A patch that mixes greasy side chains with charged ones asks two things of a binder: cover the hydrophobic surface, and leave the charges with partners or with water. This site, on a NIPSNAP family protein from Plantibacter, sets aromatic rings among arginines and glutamates, across helices and a neighboring strand.

The target sequence: MITIHLRYRIDPEQLDTFTEYGRRWIRLVNRLGGDHHGYFLPAEGDNDEAFALFTFPSLAAYEQYRIAAETDPECIEAYELVRGTGCILRFERRFQRPLFGDERDEESQA

The starting binder, a 114-residue nanobody: QVQLVESGGGLVQAGGSLRLSCAASGSDLEDYNVGWYRQAPGKQRELVAAIELGIFKIYADSVKGRFTLSRDNAKNTVYLQMNSLKPEDTAVYYCNVKGDRRYWGQGTQVTVSS

Here is the predicted structure of the unmutated complex.
Amino acid sequence: MITIHLRYRIDPEQLDTFTEYGRRWIRLVNRLGGDHHGYFLPAEGDNDEAFALFTFPSLAAYEQYRIAAETDPECIEAYELVRGTGCILRFERRFQRPLFGDERDEESQA
Amino acid sequence: QVQLVESGGGLVQAGGSLRLSCAASGSDLEDYNVGWYRQAPGKQRELVAAIELGIFKIYADSVKGRFTLSRDNAKNTVYLQMNSLKPEDTAVYYCNVKGDRRYWGQGTQVTVSS
């Protein structure tokens, strides 16, 4: 399994637009074979930083998602919300191995 | 620190083709917004083509259908294939990465003669 960690620098004046962008992408990633863990918006401290986390079974599955998303009409619509607006000023992607809570051990104790 | 080196510019007849390359070191281009910009004398630098959010290839209207953006991740290189070149495509072409800050290459001159 591979987790994709996205870091955004956003325009704070366009936070509402970024929130709608994130809301759409949670659904779109899930529809295209991922498991989205949420967008994390500014709250305390910096008002221009946001994160998103989602997981795919493999890098190959993530690559298939990227290929599909490029031509998917709903993905294009979501992208068009921010294209050319300055809403997303910078974008950075990292790949990480997930470590989740051990729910299987809890189930085994039943 | 990201370093960007453009190459592939030159003099070409109208209707001809060129392929520009942008090789990166210090960071993987795949992890950022990356693109090509151009600046003609006396004009503002303008977007030509970009890969945004790791997914979407975008093109300026003036080059759509003639220019093709591609990436070779193994070589950490982005290409701009320019076909059906016109005199108005004459400019210095720059590679750009939008990461923790904006990184620019030194540029490569493209000159299209009639």
């Amino acid at each position: 399994m591979i987790t994709i960690h996205l870091r955004y620098r956003i325009d704070p004046e366009q936070l509402d637009t970024f929130t709608e962008y994130g809301r759409r992408w949670i659904r779109l990633v899930n529809r295209l074979g991922g498991d989205h863990h949420g967008y994390f918006l500014p709250a305390e401290g910096d008002n221009d930083e946001a994160f998103a986390l989602f997981t795919f079974p493999s890098l190959a599955a993530y690559e298939q998602y990227r290929i599909a998303a490029e031509t998917d009409p709903e993905c294009i619509e979501a992208y068009e919300l921010v294209r050319g607006t300055g809403c997303i000023l910078r974008f950075e992607r990292r790949f990480q191995r997930p470590l989740f809570g051990d729910e299987r051990d809890e189930e085994s104790q039943a | 620190q990201v370093q960007l080196v453009e190459s592939g510019g030159g003099l070409v007849q109208a209707g001809g083709s060129l392929r520009l390359s942008c090789a990166a070191s210090g960071s993987d281009l795949e992890d950022y917004n990356v693109g090509w910009y151009r600046q003609a004398p006396g004009k503002q630098r303008e977007l030509v083509a970009a890969i945004e959010l790791g997914i979407f290839k975008i093109y300026a209207d003036s080059v759509k259908g003639r220019f093709t953006l591609s990436r070779d991740n193994a070589k950490n290189t982005v290409y701009l294939q320019m076909n059906s070149l016109k005199p108005e495509d004459t400019a210095v072409y720059y590679c750009n990465v939008k990461g923790d800050r904006r990184y620019w290459g030194q540029g490569t001159q493209v000159t299209v003669s009639s």

Residues are numbered sequentially along each chain, not by an antibody scheme. All structures and binding outcomes here are computational estimates, and none has been measured. Each mutant is made from the working design, the best so far, and compared with it.

## Position 98

With glutamate in place of Lys98, the nanobody's predicted grip is tighter. Either side chain, in CDR3, only grazes the target's Leu89, Arg90 and Phe91, so direct contacts don't explain the gain. A negative charge may simply sit better near Arg90. The mutation joins the working design.

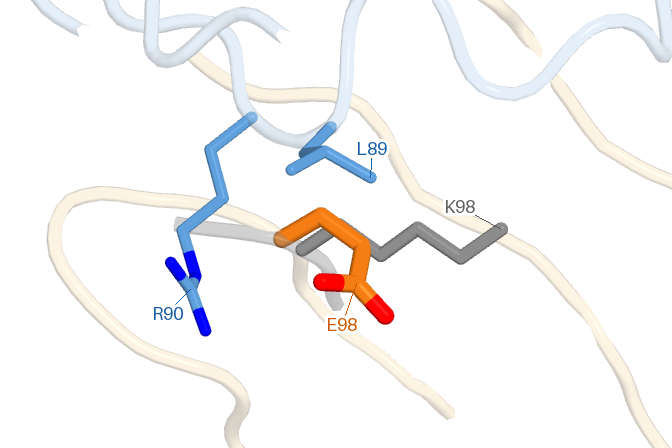
Glutamate in place of Lys98 near the target's Leu89 and Arg90, with the old side chain gray, the new one orange and target residues blue. Here and below, any dashes link polar atoms that lie close in one sampled model; only those that persist from model to model count as bonds in the text.

## Positions 54 and 56

Glutamine in place of Gly54, with valine in place of Phe56, makes the predicted interaction far weaker. In CDR2, Gly54's backbone hydrogen-bonds to the target's Arg66, while Phe56 nestles against the target's Trp25, Glu70, Cys75, Ile76 and Tyr79. The mutant has no reliable docking geometry, and either mutation could be responsible.

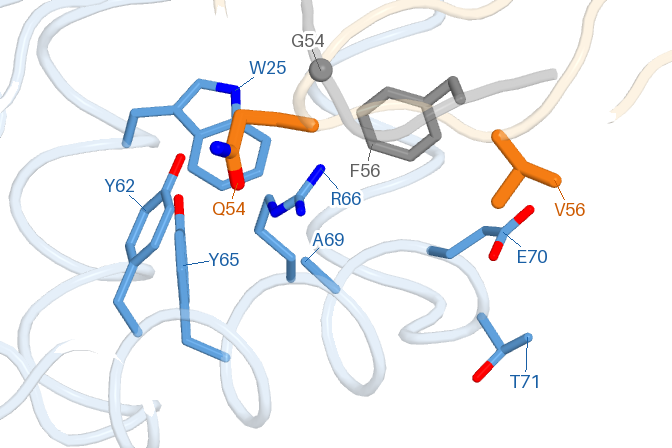
Glutamine at 54 and valine at 56, laid onto the earlier pose, with target residues including Trp25, Arg66 and Glu70.

## Position 56

The computed effect of leucine in place of Phe56 is strongly unfavorable. Again the model cannot place the binder with confidence. Leucine is hydrophobic too, which suggests that this pocket between helices needs the size or flat face of a ring.

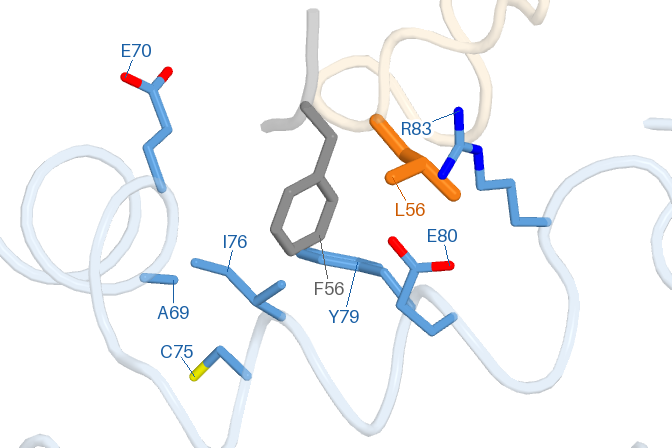
Leucine in place of Phe56, with target residues including Cys75, Ile76 and Tyr79.

## Positions 53 and 55

Methionine in place of Leu53, with leucine in place of Ile55, is predicted to be a major setback. Leu53 rests on the target's Tyr21, Tyr79, Ile88 and Phe91, and Ile55 on its Arg66, Ala69 and Glu70. Both mutations look conservative, yet no dependable pose emerges. Shape may matter at one position or both.

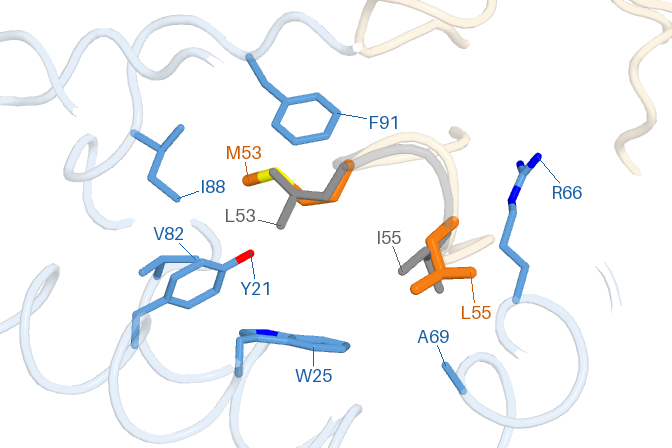
Methionine at 53 and leucine at 55, with target residues including Tyr21, Arg66 and Phe91.

## Positions 30 and 99

Aspartate in place of Glu30, with arginine in place of Gly99, gives the stronger binder in the model. In CDR1, Glu30 pairs with the target's Arg93; the shorter aspartate forms salt bridges with both Arg93 and Arg66. Arg99 leans on the target's Arg90, which glycine hardly reached, despite their like charges. The credit can't be divided, and both mutations carry forward.

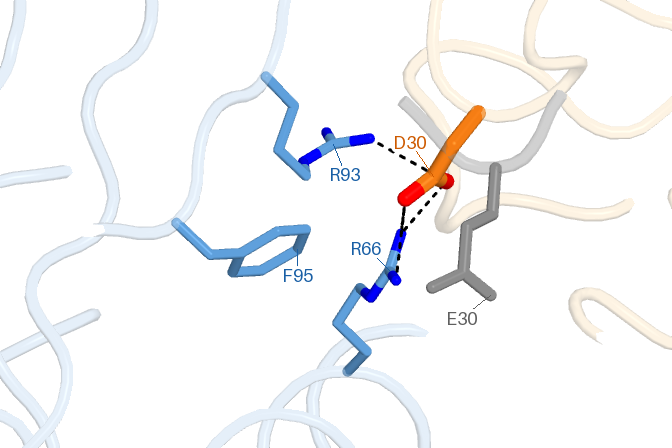
Aspartate in place of Glu30, with the target's Arg66, Arg93 and Phe95.

## Position 55

With tyrosine in place of Ile55, predicted affinity sinks far below the working design's. Isoleucine's packing against the target helix disappears, the pose shifts, and tyrosine only brushes the target's Arg93. The binder's Glu52 also loses its hydrogen bond to the target's Tyr79. The ring probably fits this spot poorly.

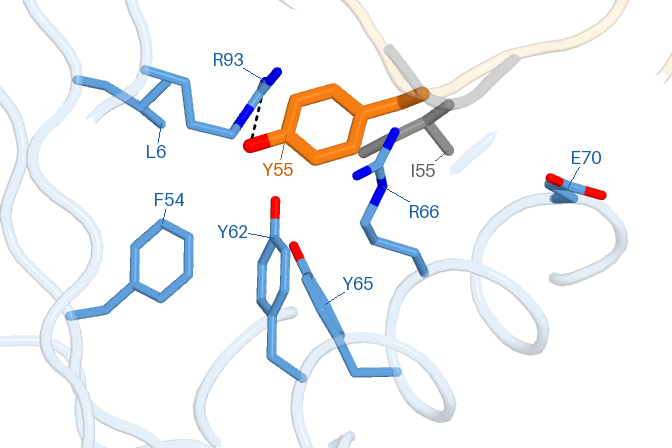
Tyrosine in place of Ile55, with target residues including Arg66, Glu70 and Arg93.

## Positions 31 and 100

Serine in place of Asp31, with glutamate in place of Asp100, tightens the predicted grip. Position 31 gives up a salt bridge to the target's Arg94 but gains a backbone-to-backbone hydrogen bond with Arg93. Position 100 trades its salt bridge with the target's Arg90 for a backbone hydrogen bond. The binder's Arg99 now bonds to Arg90 through its backbone too, and its Tyr32 hydrogen-bonds to the target's Glu92.

A closer fit along the strand plausibly outweighs the lost charge pairs, though neither mutation is tested alone. Both are kept.

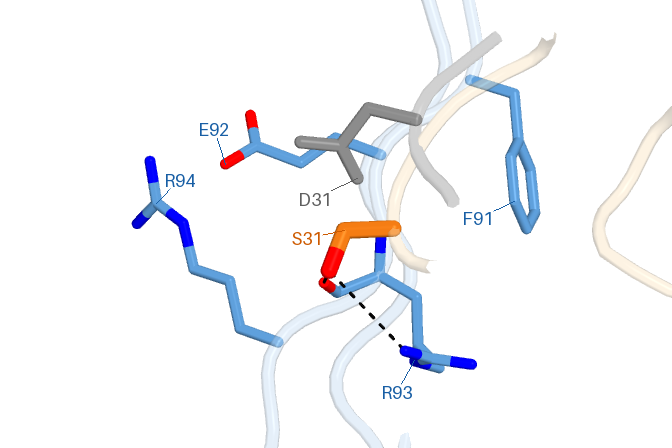
Serine in place of Asp31, beside the target's Glu92, Arg93 and Arg94.

## Position 53

Relative to the working design, isoleucine in place of Leu53 makes the modelled interaction much weaker. Leucine sits against the target's Tyr79, Ile88 and Phe91, whereas isoleucine lies against Arg90 instead. The two are isomers, so branching next to the backbone may be what spoils the fit.

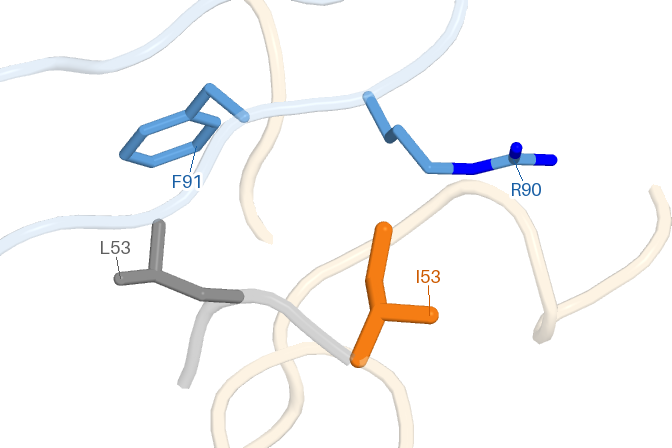
Isoleucine in place of Leu53 near the target's Arg90 and Phe91, with the old binder laid onto the new pose.

## Back to position 55

Asparagine in place of Ile55 comes out as highly unfavorable for predicted binding. The nanobody docks differently, and asparagine finds no lasting contact. A polar amide is presumably a poor cover for the target's Ala69 and the carbon stems of Arg66 and Glu70.

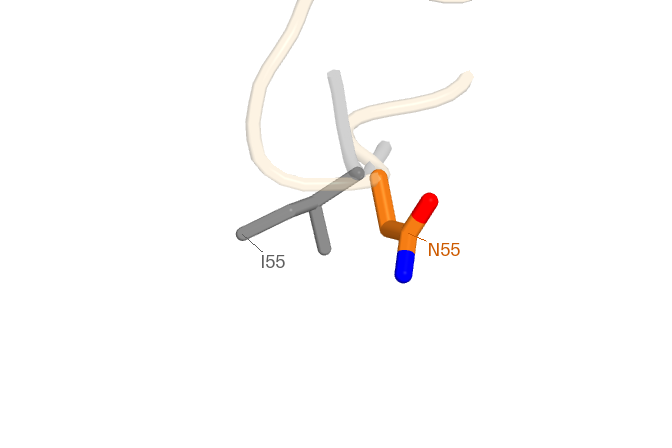
Asparagine in place of Ile55, with the old binder laid onto the new pose and no target residue close enough to draw.

## Positions 31 and 54

Tyrosine in place of Ser31, with methionine in place of Gly54, is expected to be a large step back. The original residues hydrogen-bond to the target's Arg93 and Arg66 respectively, and the mutant yields no trustworthy pose. Both mutations add bulk where the binder's backbone approaches the target, so crowding is a possible cause.

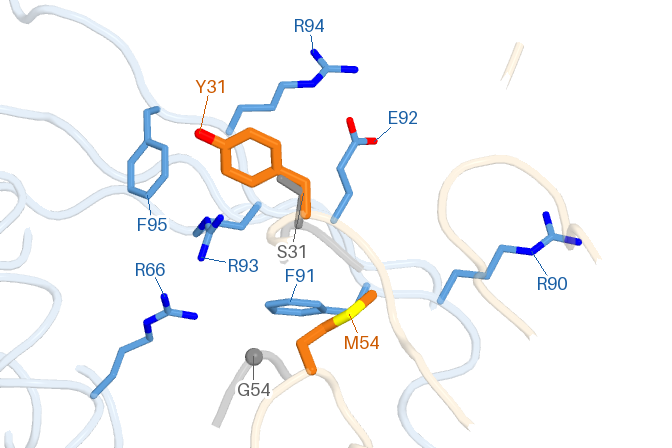
Tyrosine at 31 and methionine at 54, laid onto the earlier pose, with target residues including Arg66 and Arg93.

## Position 31

Threonine in place of Ser31 gives the weaker binder by prediction. The backbone pairing with the target's Arg93 survives, but serine's additional hydrogen bond to that backbone goes, as does the link from the binder's Tyr32 to the target's Glu92. The extra methyl may turn the hydroxyl away.

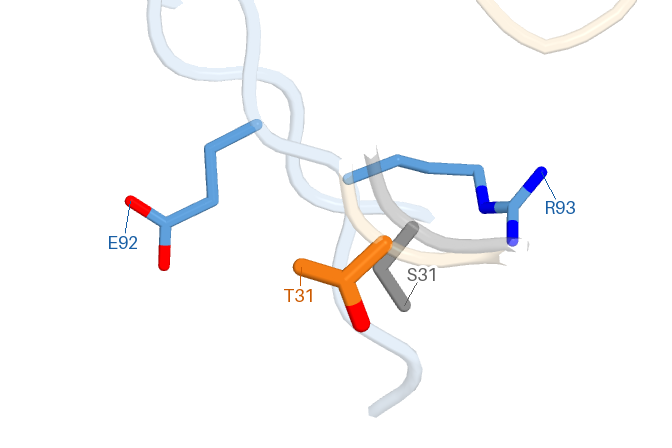
Threonine in place of Ser31, beside the target's Glu92 and Arg93.

## Positions 33 and 57

With glutamate in place of Asn33 and asparagine in place of Lys57, computed affinity drops steeply. Glu33 presses on the target's Phe91, which asparagine only skimmed, while position 57 stays at the fringe of the target's Glu70. The binder's Tyr32 loses its hydrogen bond and its Ile58 leaves the target's Arg83. A carboxylate against a hydrophobic ring could be costly, but the mutations aren't separated.

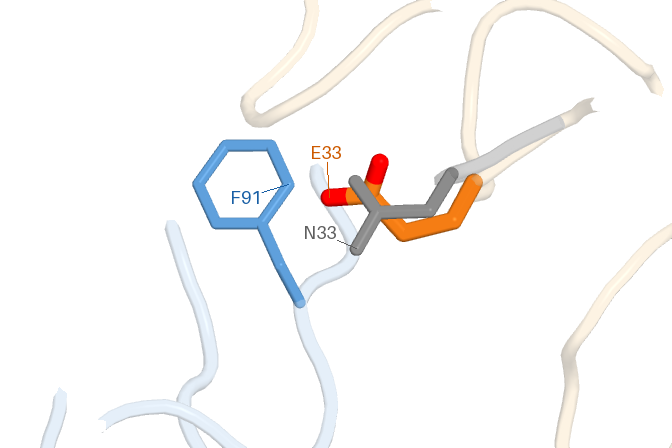
Glutamate in place of Asn33, next to the target's Phe91.

## Positions 52 and 56

Methionine in place of Glu52, with valine in place of Phe56, leaves the predicted grip far looser. Methionine touches the target's Tyr79 without glutamate's hydrogen bond, and valine retains only Tyr79 from phenylalanine's pocket. A new salt bridge from the binder's Lys57 to the target's Glu70 doesn't compensate. The emptied pocket fits the leucine result, though methionine may contribute.

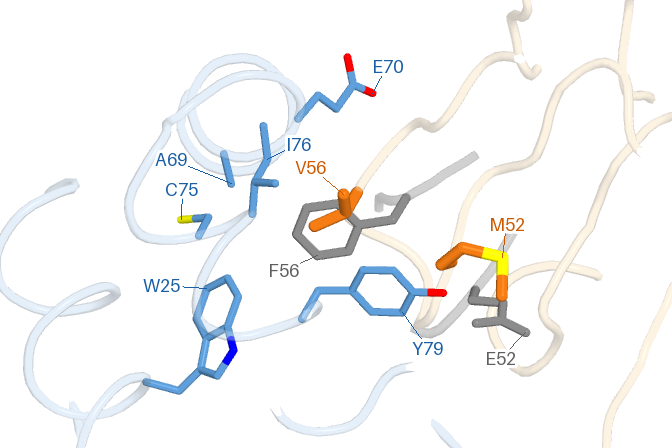
Methionine at 52 and valine at 56, with target residues including Trp25, Ile76 and Tyr79.

## Another look at position 55

Phenylalanine in place of Ile55 greatly weakens the predicted interaction. The ring keeps the target's Arg66 and Ala69 and exchanges Glu70 for Trp25, a modest change that doesn't explain so large a loss. Together with tyrosine and asparagine, it suggests a need for isoleucine's compact, greasy shape.

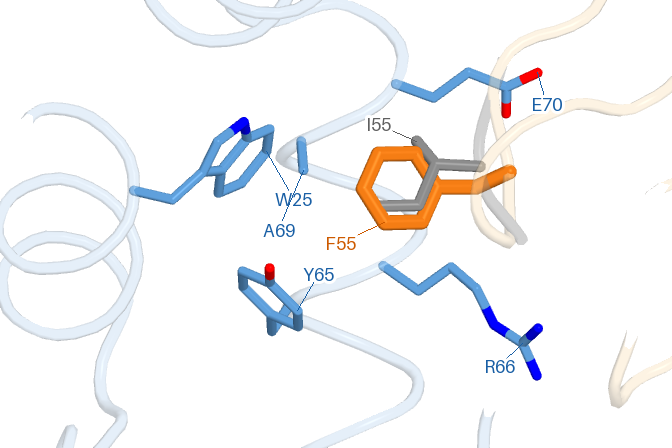
Phenylalanine in place of Ile55, with target residues including Trp25, Arg66 and Ala69.

## Position 32

For tryptophan in place of Tyr32, the modelled effect is unfavorable. Both rings lie against the target's Glu92, but only tyrosine hydrogen-bonds to it, so the hydroxyl probably counts. The binder's Ile58 also slips off the target's Arg83.

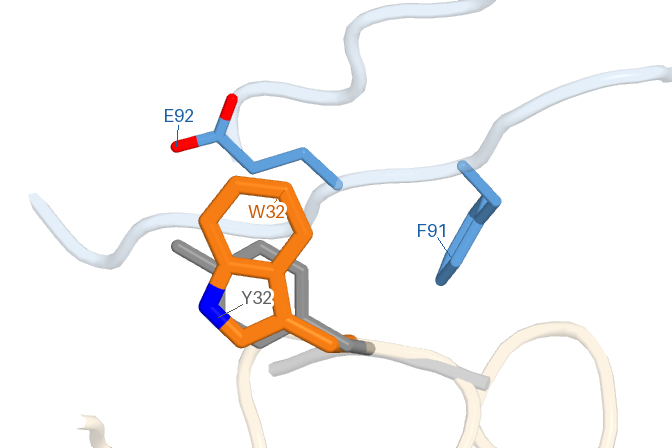
Tryptophan in place of Tyr32, with the target's Phe91 and Glu92.

## Positions 31 and 98

Glutamate in place of Ser31, with arginine in place of Glu98, is predicted to be a severe setback. Glu31 gains a salt bridge to the target's Arg94 but lacks serine's additional bond to Arg93. Arg98 makes little contact and restores a positive charge near the target's Arg90, to which the binder's Arg99 no longer bonds. Either mutation could hurt, as both reverse the chemistry of earlier gains.

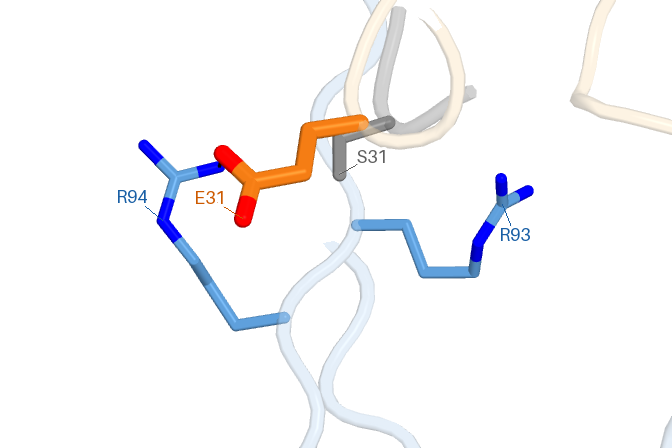
Glutamate in place of Ser31, with the target's Arg93 and Arg94.

## Positions 31 and 58

Tyrosine in place of Ser31, with aspartate in place of Ile58, makes for weaker predicted binding. Tyr31 reaches the target's Phe95 but forfeits serine's additional bond. Where Ile58 rested on the target's Tyr79 and Arg83, aspartate adds a hydrogen bond and a salt bridge, while the binder's Glu52 and Tyr32 lose their hydrogen bonds. Tyr31 evidently permits docking here, hinting that methionine at 54 was the bigger problem in their pairing.

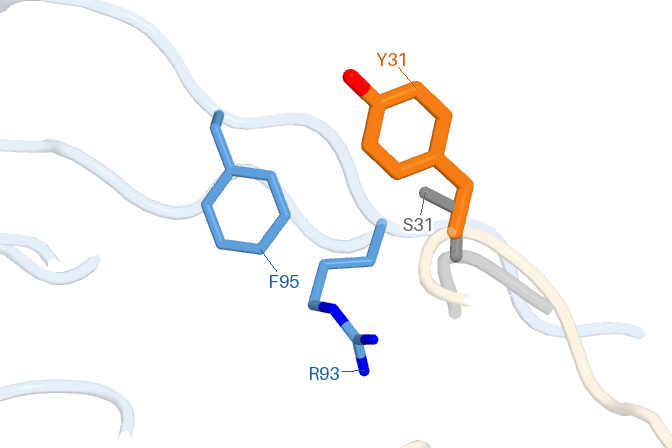
Tyrosine in place of Ser31, with the target's Arg93 and Phe95.

## The resulting design

The best design overall carries Asp30, Ser31, Glu98, Arg99 and Glu100. It has a confidently modelled interface and is predicted to bind far better than the starting nanobody.

Its sequence: QVQLVESGGGLVQAGGSLRLSCAASGSDLDSYNVGWYRQAPGKQRELVAAIELGIFKIYADSVKGRFTLSRDNAKNTVYLQMNSLKPEDTAVYYCNVERERRYWGQGTQVTVSS

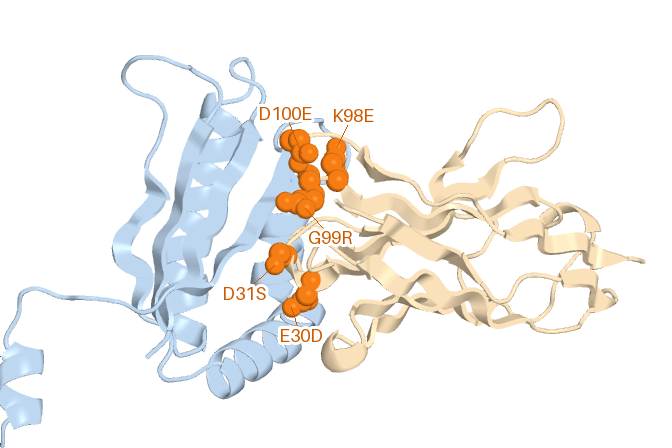
The final complex, with the target pale blue, the binder pale orange and the side chains that differ from the start as orange spheres.

## What this target wants

The predictions favor a precisely shaped hydrophobic core in CDR2: leucine at 53 against the target's Tyr79, Ile88 and Phe91, isoleucine at 55 across Ala69, and phenylalanine at 56 in the pocket by Trp25 and Ile76. Even close relatives fare badly. The binder's Gly54, Glu52 and Ile58 also look worth keeping, though they were only changed in pairs.

Around that core, the models favor well-placed polar groups: aspartate at 30 between the target's Arg66 and Arg93, a small serine at 31 against the strand's backbone, and tyrosine at 32 for Glu92. In CDR3 they prefer an acid at 98, with Arg99 and Glu100 offering backbone hydrogen bonds to the target's Arg90.

The changes to avoid, by prediction, are shrinking the ring at 56, putting aromatic or polar groups at 55, and adding bulk at 31 or probably 54. An extra salt bridge is not expected to make up for disturbed packing or lost hydrogen bonds.